Client: A phenylalanine lies among leucines on one helical face of my target, an SCP2 domain-containing protein, with charged residues around them. What suits such a site?

The target: MIDFIYEWVENVNHRYDLLPTWRERKLNVEVQVGQHQVCLFIDHSGVHLKATQEGQGSLVLQSSTSVMEELFTGTKKLTSLPETMINVKGAYRNVLFMESLLLLSR

The starting minibinder, 94 residues long: SLRIKRDMLKILEGLREFLEAIAKHDPDLKGDVEAIKKAIEKAKEAVEKNASKATIKKAIDKLEEAVDNAESEKFPSAYEFVDALMYYANQWKD

The predicted pose of the binder on its target:
């Protein structure tokens, strides 16, 4: 049950106020929800779903379905979730970029 | 429209929350965060009071200036908020 990620991707891609702001950003995000994995590539043209991660992931988010749903629906903030609820791997600047996107898209 | 006003206020509050998280994570940035927050409050006042397009854009320019004056490498994603605000400000109707 990861439809909330696909809905979030569609919502972000329809936000033309967000797309111009991405200032040459390129980010690979791996979202691990239980045994499911969703690979996202984010660039100036939008959020793109990938079948597999090409190269090393810039940001990895791992948690349960319920925590991820709260995150992608805007109920919880990424930087507010304790390490006991979500495992985050990546440079802090990439965490901040993902947080900004999650906040701007809600 | 009222949607533009609502969306600008949501973006400004989102930026404030974003900066609070940064200051909590890196207390050395607290002074920079407070300076940017002051510019956020001025922009919120202008939007709340339905100021002119020119006044709102000037407030957003001051906000961007505050981000520029901080250690900008520590706030790269702050510009995403500023650019979104300017997108809406360009559509503002006096």
């Amino acid at each position: 049950m990861i439809d909330f990620i696909y809905e979030w991707v569609e919502n972000v891609n329809h936000r033309y106020d967000l797309l111009p702001t991405w200032r040459e950003r390129k980010l690979n995000v791996e979202v691990q929800v239980g045994q499911h994995q969703v690979c996202l590539f984010i660039d100036h043209s939008g959020v793109h779903l990938k079948a597999t991660q090409e190269g090393q992931g810039s940001l990895v988010l791992q948690s349960s379905t319920s925590v991820m749903e709260e995150l992608f629906t805007g109920t919880k903030k990424l930087t507010s979730l304790p390490e006991t609820m979500i495992n985050v791997k990546g440079a802090y600047r990439n965490v901040l970029f993902m947080e900004s996107l999650l906040l701007l898209s809600r | 429209s009222l949607r533009i006003k609502r969306d600008m206020l949501k973006i400004l509050e989102g930026l404030r929350e974003f900066l609070e998280a940064i200051a909590k994570h890196d207390p050395d940035l607290k002074g920079d965060v407070e300076a940017i927050k002051k510019a956020i409050e001025k922009a919120k006042e202008a939007v709340e009071k339905n100021a002119s397009k020119a006044t709102i854009k000037k407030a957003i320019d001051k906000l961007e200036e505050a981000v520029d004056n901080a250690e900008s490498e520590k706030f790269p994603s702050a510009y995403e908020f500023v650019d979104a605000l300017m997108y809406y400000a360009n559509q503002w109707k006096d």

Consultant: All structures and outcomes here are computed rather than measured, with each effect judged by comparing predicted interfaces. Binder helices 1 and 4 cover that face, placing Phe18 and Phe81 against the target's Leu96, Ser100, Leu103 and Leu104.

Client: With that as the parent sequence, what does Ser77→Gln/Tyr79→Glu do in helix 4?

Consultant: This candidate is predicted to bind much more weakly. In the parent sequence, Ser77 hydrogen-bonds to the backbone of target Phe97, and Tyr79 rests against target Arg23. No reliable arrangement emerges for the candidate, and either edit could be responsible.

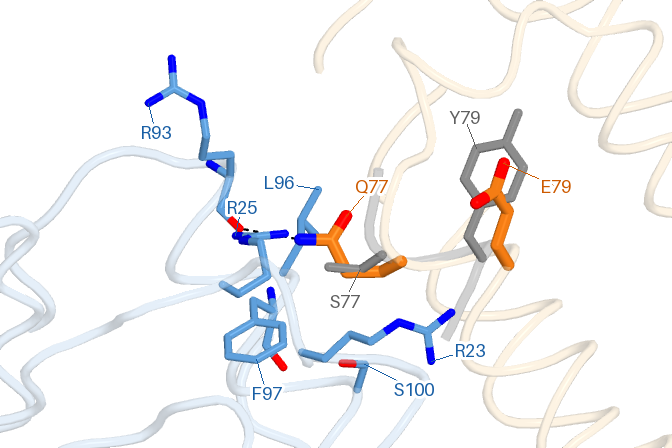
Ser77→Gln/Tyr79→Glu, with old side chains gray, new ones orange, and target residues including Arg23 and Phe97 blue. Each close-up shows one of several predicted models, with close polar atoms joined by dashes; the discussion ignores those that don't recur across predictions.

Client: And Glu80→His, in the same helix?

Consultant: It is expected to hurt badly. Glu80 touches the target's Thr21 and Phe97 and forms a salt bridge with its Arg25. The candidate cannot be placed confidently, so a poor fit for the histidine ring is only an inference.

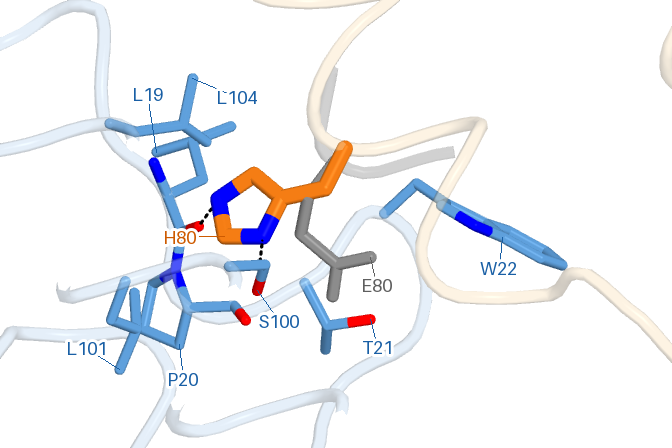
Glu80→His beside target Thr21, Trp22 and Ser100.

Client: What about Asp7→Arg in helix 1?

Consultant: That is predicted to bind much more tightly, and it becomes the parent sequence. Asp7 has no steady partner, whereas Arg7 hydrogen-bonds to the backbone of target Arg106 and lies against target Arg15 despite their like charges. Its longer reach may be the advantage. Elsewhere, binder His25 and Tyr88 gain hydrogen bonds to target Tyr92 and Asp17, though binder Ser77 loses its bond to target Phe97.

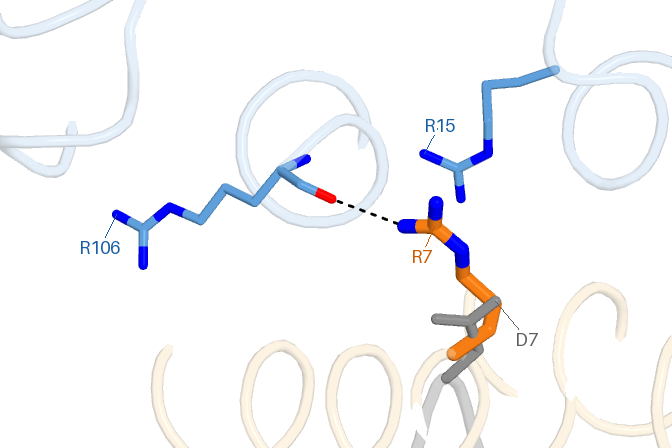
Asp7→Arg with target Arg15 and Arg106.

Client: How does Glu17→Met/Ser77→Arg fare, across helices 1 and 4?

Consultant: The pair is predicted to weaken binding sharply. Glu17 touches target Lys77 and pairs with target Arg106, while binder Ser77 now hydrogen-bonds to target Arg25. The candidate's placement is uncertain, but methionine cannot keep a salt bridge, and the added arginine might repel Arg25.

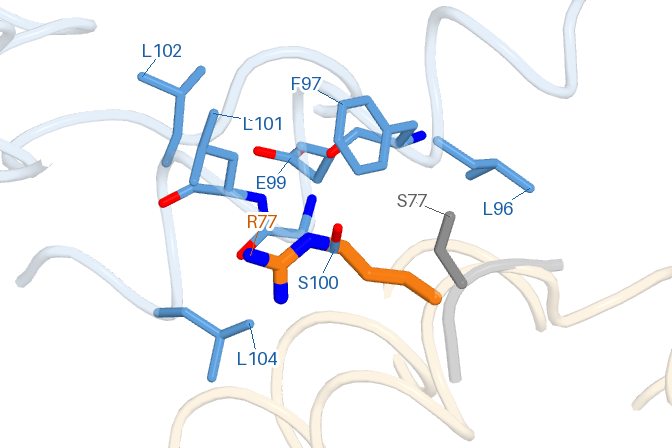
Ser77→Arg overlaid on the parent pose, near target Leu96, Phe97 and Ser100.

Client: What happens with Glu80→Gln/Tyr88→Lys in helix 4?

Consultant: Much weaker binding is predicted, without a dependable pose. Glutamine removes the charge that pairs with target Arg25, and lysine replaces a tyrosine that both leans on and hydrogen-bonds to target Asp17. Their costs cannot be separated.

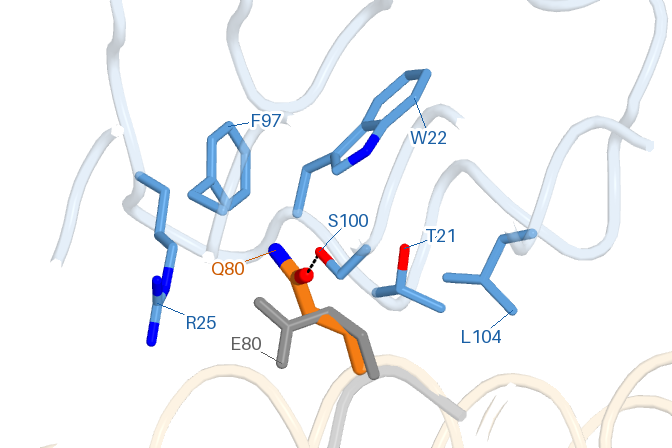
Glu80→Gln among target Thr21, Arg25 and Phe97.

Client: And Ile22→Arg/Ala84→Ser, in helices 1 and 4?

Consultant: They are expected to hurt greatly. Ile22 sits against target Leu96, and Ala84 just grazes the target's Asp17, Thr21 and Leu104. Adding polar groups beside leucines may be costly, though there is no trustworthy pose to show it.

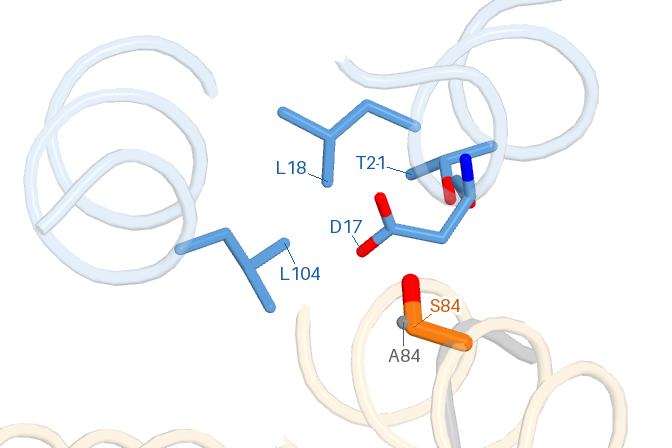
Ala84→Ser overlaid on the parent pose, near target Asp17, Thr21 and Leu104.

Client: What does Phe18→His/Ser77→Thr do?

Consultant: Predicted binding is about the same, so the parent sequence stays. His18 keeps the phenylalanine's contacts with target Leu96, Glu99 and Ser100, losing Leu103 but adding a hydrogen bond to Glu99. Thr77 trades the serine's bond to target Arg25 for packing against the target's Leu96, Phe97 and Ser100. A few contacts disappear elsewhere, and gains and losses may cancel.

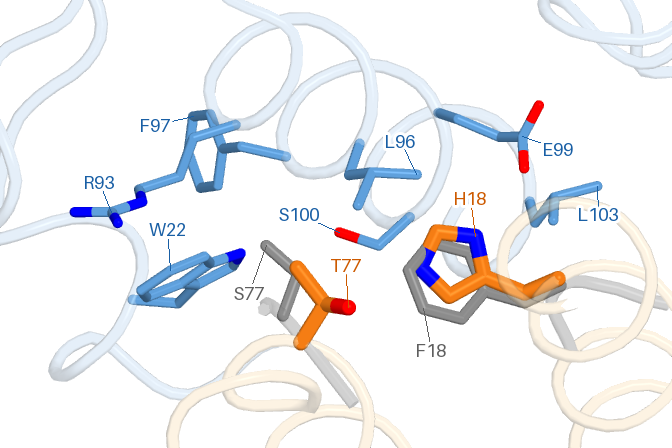
Phe18→His/Ser77→Thr with target Leu96, Phe97, Glu99 and Ser100.

Client: How about Tyr87→Lys, further along helix 4?

Consultant: This candidate is predicted to bind far more weakly. Tyr87 covers Tyr16 and Asp17 in a target loop, while lysine reaches only Asp17. Binder His25, Pro76 and Ser77 also lose contacts. A broad ring seems to suit this loop better than a positive charge, even beside an aspartate.

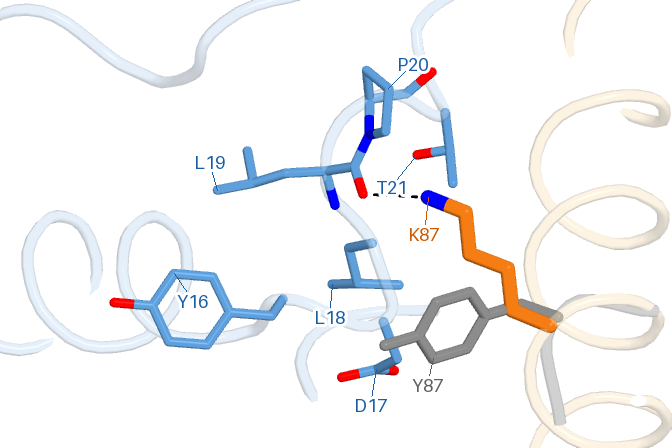
Tyr87→Lys beside target Tyr16 and Asp17.

Client: And Pro76→Phe/Phe81→Val in that helix?

Consultant: Together they are predicted to weaken binding severely, leaving the pose unresolved. Pro76 meets target Arg93 and Leu96, and Phe81 spans target Ser100, Leu103 and Leu104. Valine may be too small for that patch, or the new ring at 76 may crowd its neighbours.

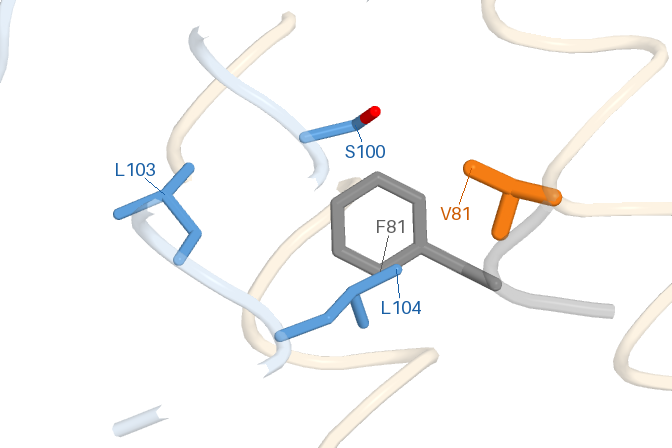
Phe81→Val facing target Ser100, Leu103 and Leu104.

Client: What about Pro76→Asp?

Consultant: It is expected to make little difference and is not kept. Asp76 gives up the proline's packing and only brushes target Arg25. Binder Lys74 settles against target Leu96, which may compensate.

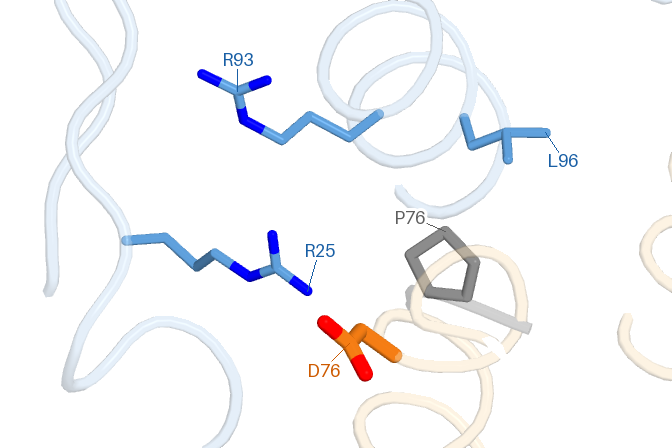
Pro76→Asp with target Arg25, Arg93 and Leu96.

Client: How does Glu80→Gln/Phe81→Trp compare?

Consultant: It is predicted to bind much more weakly. Gln80 still touches target Thr21 and Phe97 but loses the salt bridge. Trp81 retains the phenylalanine's partners and adds a hydrogen bond to target Ser100. However, helix 1 loses contacts, including the bridge from Glu17 to target Arg106, so the larger ring may be disturbing it.

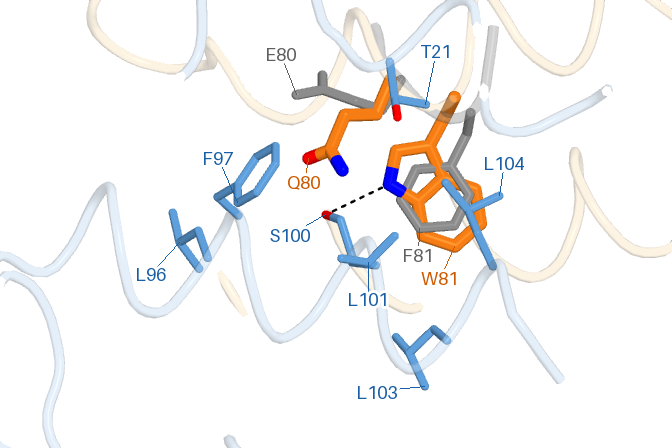
Glu80→Gln/Phe81→Trp with target Thr21, Phe97, Ser100 and Leu104.

Client: And Phe18→Ile/Phe81→Leu?

Consultant: That is expected to hurt substantially, and no convincing complex is modelled. Both rings normally cover the target's leucine-rich helix. Their replacements are hydrophobic too, which suggests that size and shape also matter.

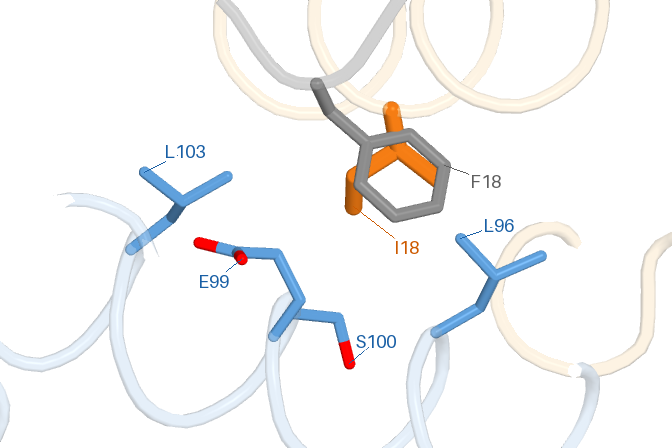
Phe18→Ile facing target Leu96, Glu99, Ser100 and Leu103.

Client: What does Ile22→Val do?

Consultant: Predicted binding barely moves, and the parent sequence stands. Valine still reaches target Leu96, so the extra carbon of isoleucine appears dispensable.

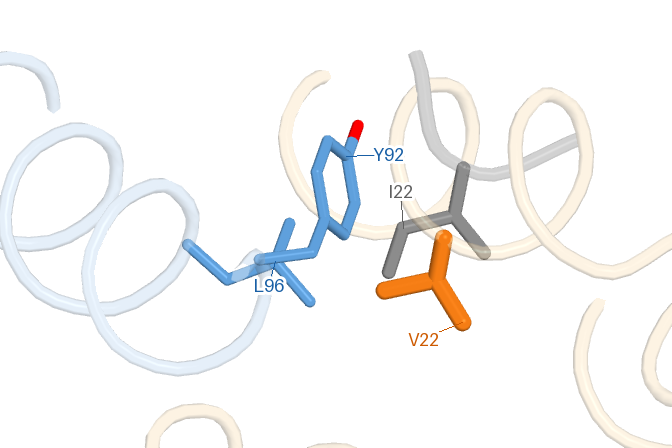
Ile22→Val beside target Tyr92 and Leu96.

Client: What about Pro76→Asp/Glu80→Asn?

Consultant: This pair is predicted to strengthen binding, and both edits join Arg7 in the parent sequence. Asp76 replaces the proline's packing with a salt bridge to target Arg93, despite lying near target Glu24. Asn80 exchanges the glutamate's contacts for a hydrogen bond to target Ser100, so the bridge to target Arg25 appears replaceable. Binder Glu64, in helix 3, pairs with target Arg23, and binder Lys74 meets target Tyr92 and Leu96. Since Asp76 alone changes little, Asn80 probably contributes, either independently or together with it.

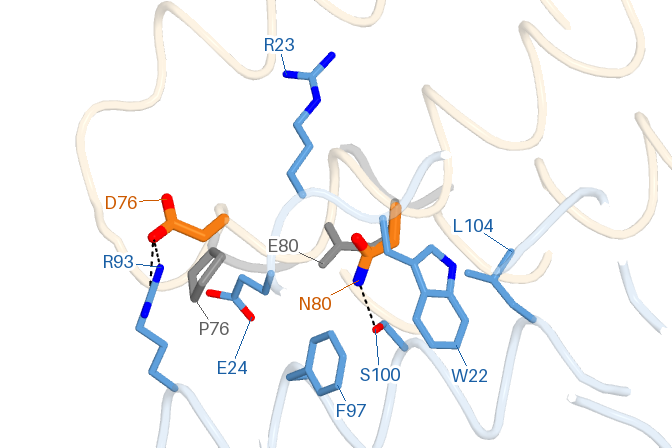
Pro76→Asp/Glu80→Asn with target Glu24, Arg93, Phe97 and Ser100.

Client: And Lys74→Ala in helix 4?

Consultant: No real change in binding is expected, and the edit is not carried forward. Alanine loses target Tyr92 and scarcely reaches target Leu96, suggesting that the lysine's packing adds little.

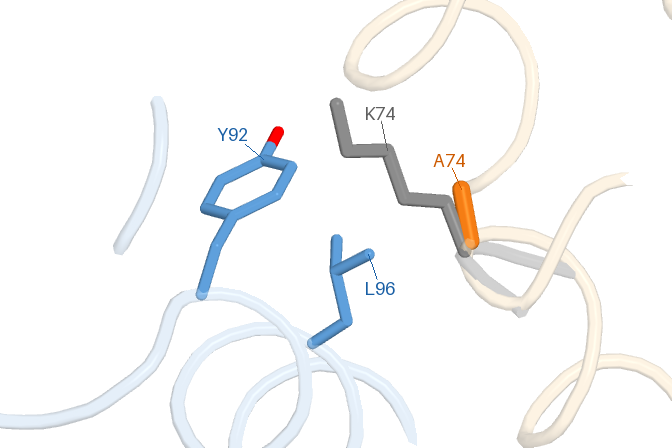
Lys74→Ala near target Tyr92 and Leu96.

Client: How does Glu17→Leu/Phe81→Leu fare?

Consultant: It is predicted to bind far more weakly. Leu17 loses the salt bridge to target Arg106 and finds no stable partner. The binder adopts a different pose, with Leu81 against the target's Leu49, Lys50 and Ala51. Altering two anchors at once may dislodge it.

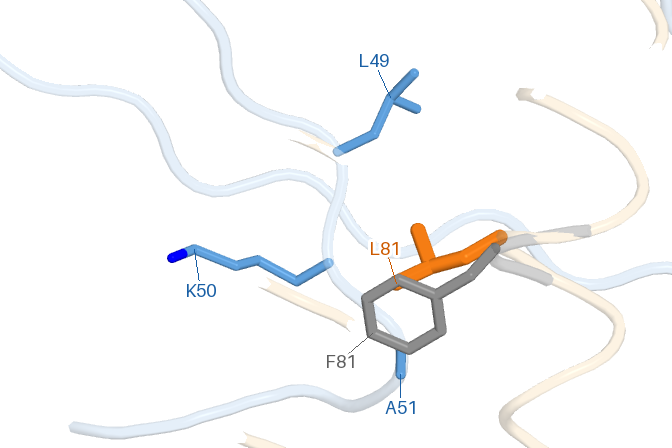
Phe81→Leu near target Leu49, Lys50 and Ala51, with the parent binder overlaid on the candidate's pose.

Client: Which candidate ranks highest overall?

Consultant: The one carrying Asp7→Arg/Pro76→Asp/Glu80→Asn. It is predicted to bind much more tightly than the start, with a confidently modelled interface.

Its sequence: SLRIKRRMLKILEGLREFLEAIAKHDPDLKGDVEAIKKAIEKAKEAVEKNASKATIKKAIDKLEEAVDNAESEKFDSAYNFVDALMYYANQWKD

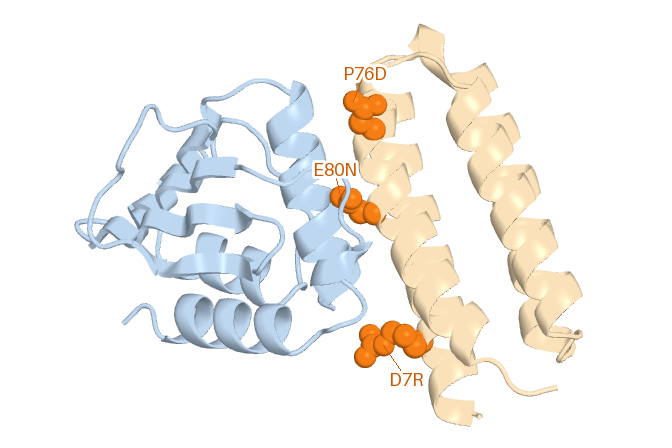
The final complex, with the target pale blue, the binder pale orange, and side chains that differ from the start as orange spheres.

Client: So what does this target want from a binder?

Consultant: The predictions favor rings over the target's leucine-rich helix, with phenylalanine at binder positions 18 and 81, although histidine at 18 is tolerated alongside Thr77. They also favor Tyr87 against the target's Tyr16 and Asp17, and isoleucine or valine at 22 against its Leu96. Around this core, they favor polar groups that reach specific partners: Arg7 and Glu17 for the backbone and charge of target Arg106, and Asp76 with Asn80 for target Arg93 and Ser100.

They argue against histidine at binder position 80 and lysine at 87. With less certainty, because those edits come in pairs, they also discourage resizing Phe81, removing the charge of Glu17, or putting long polar side chains at 22 and 77.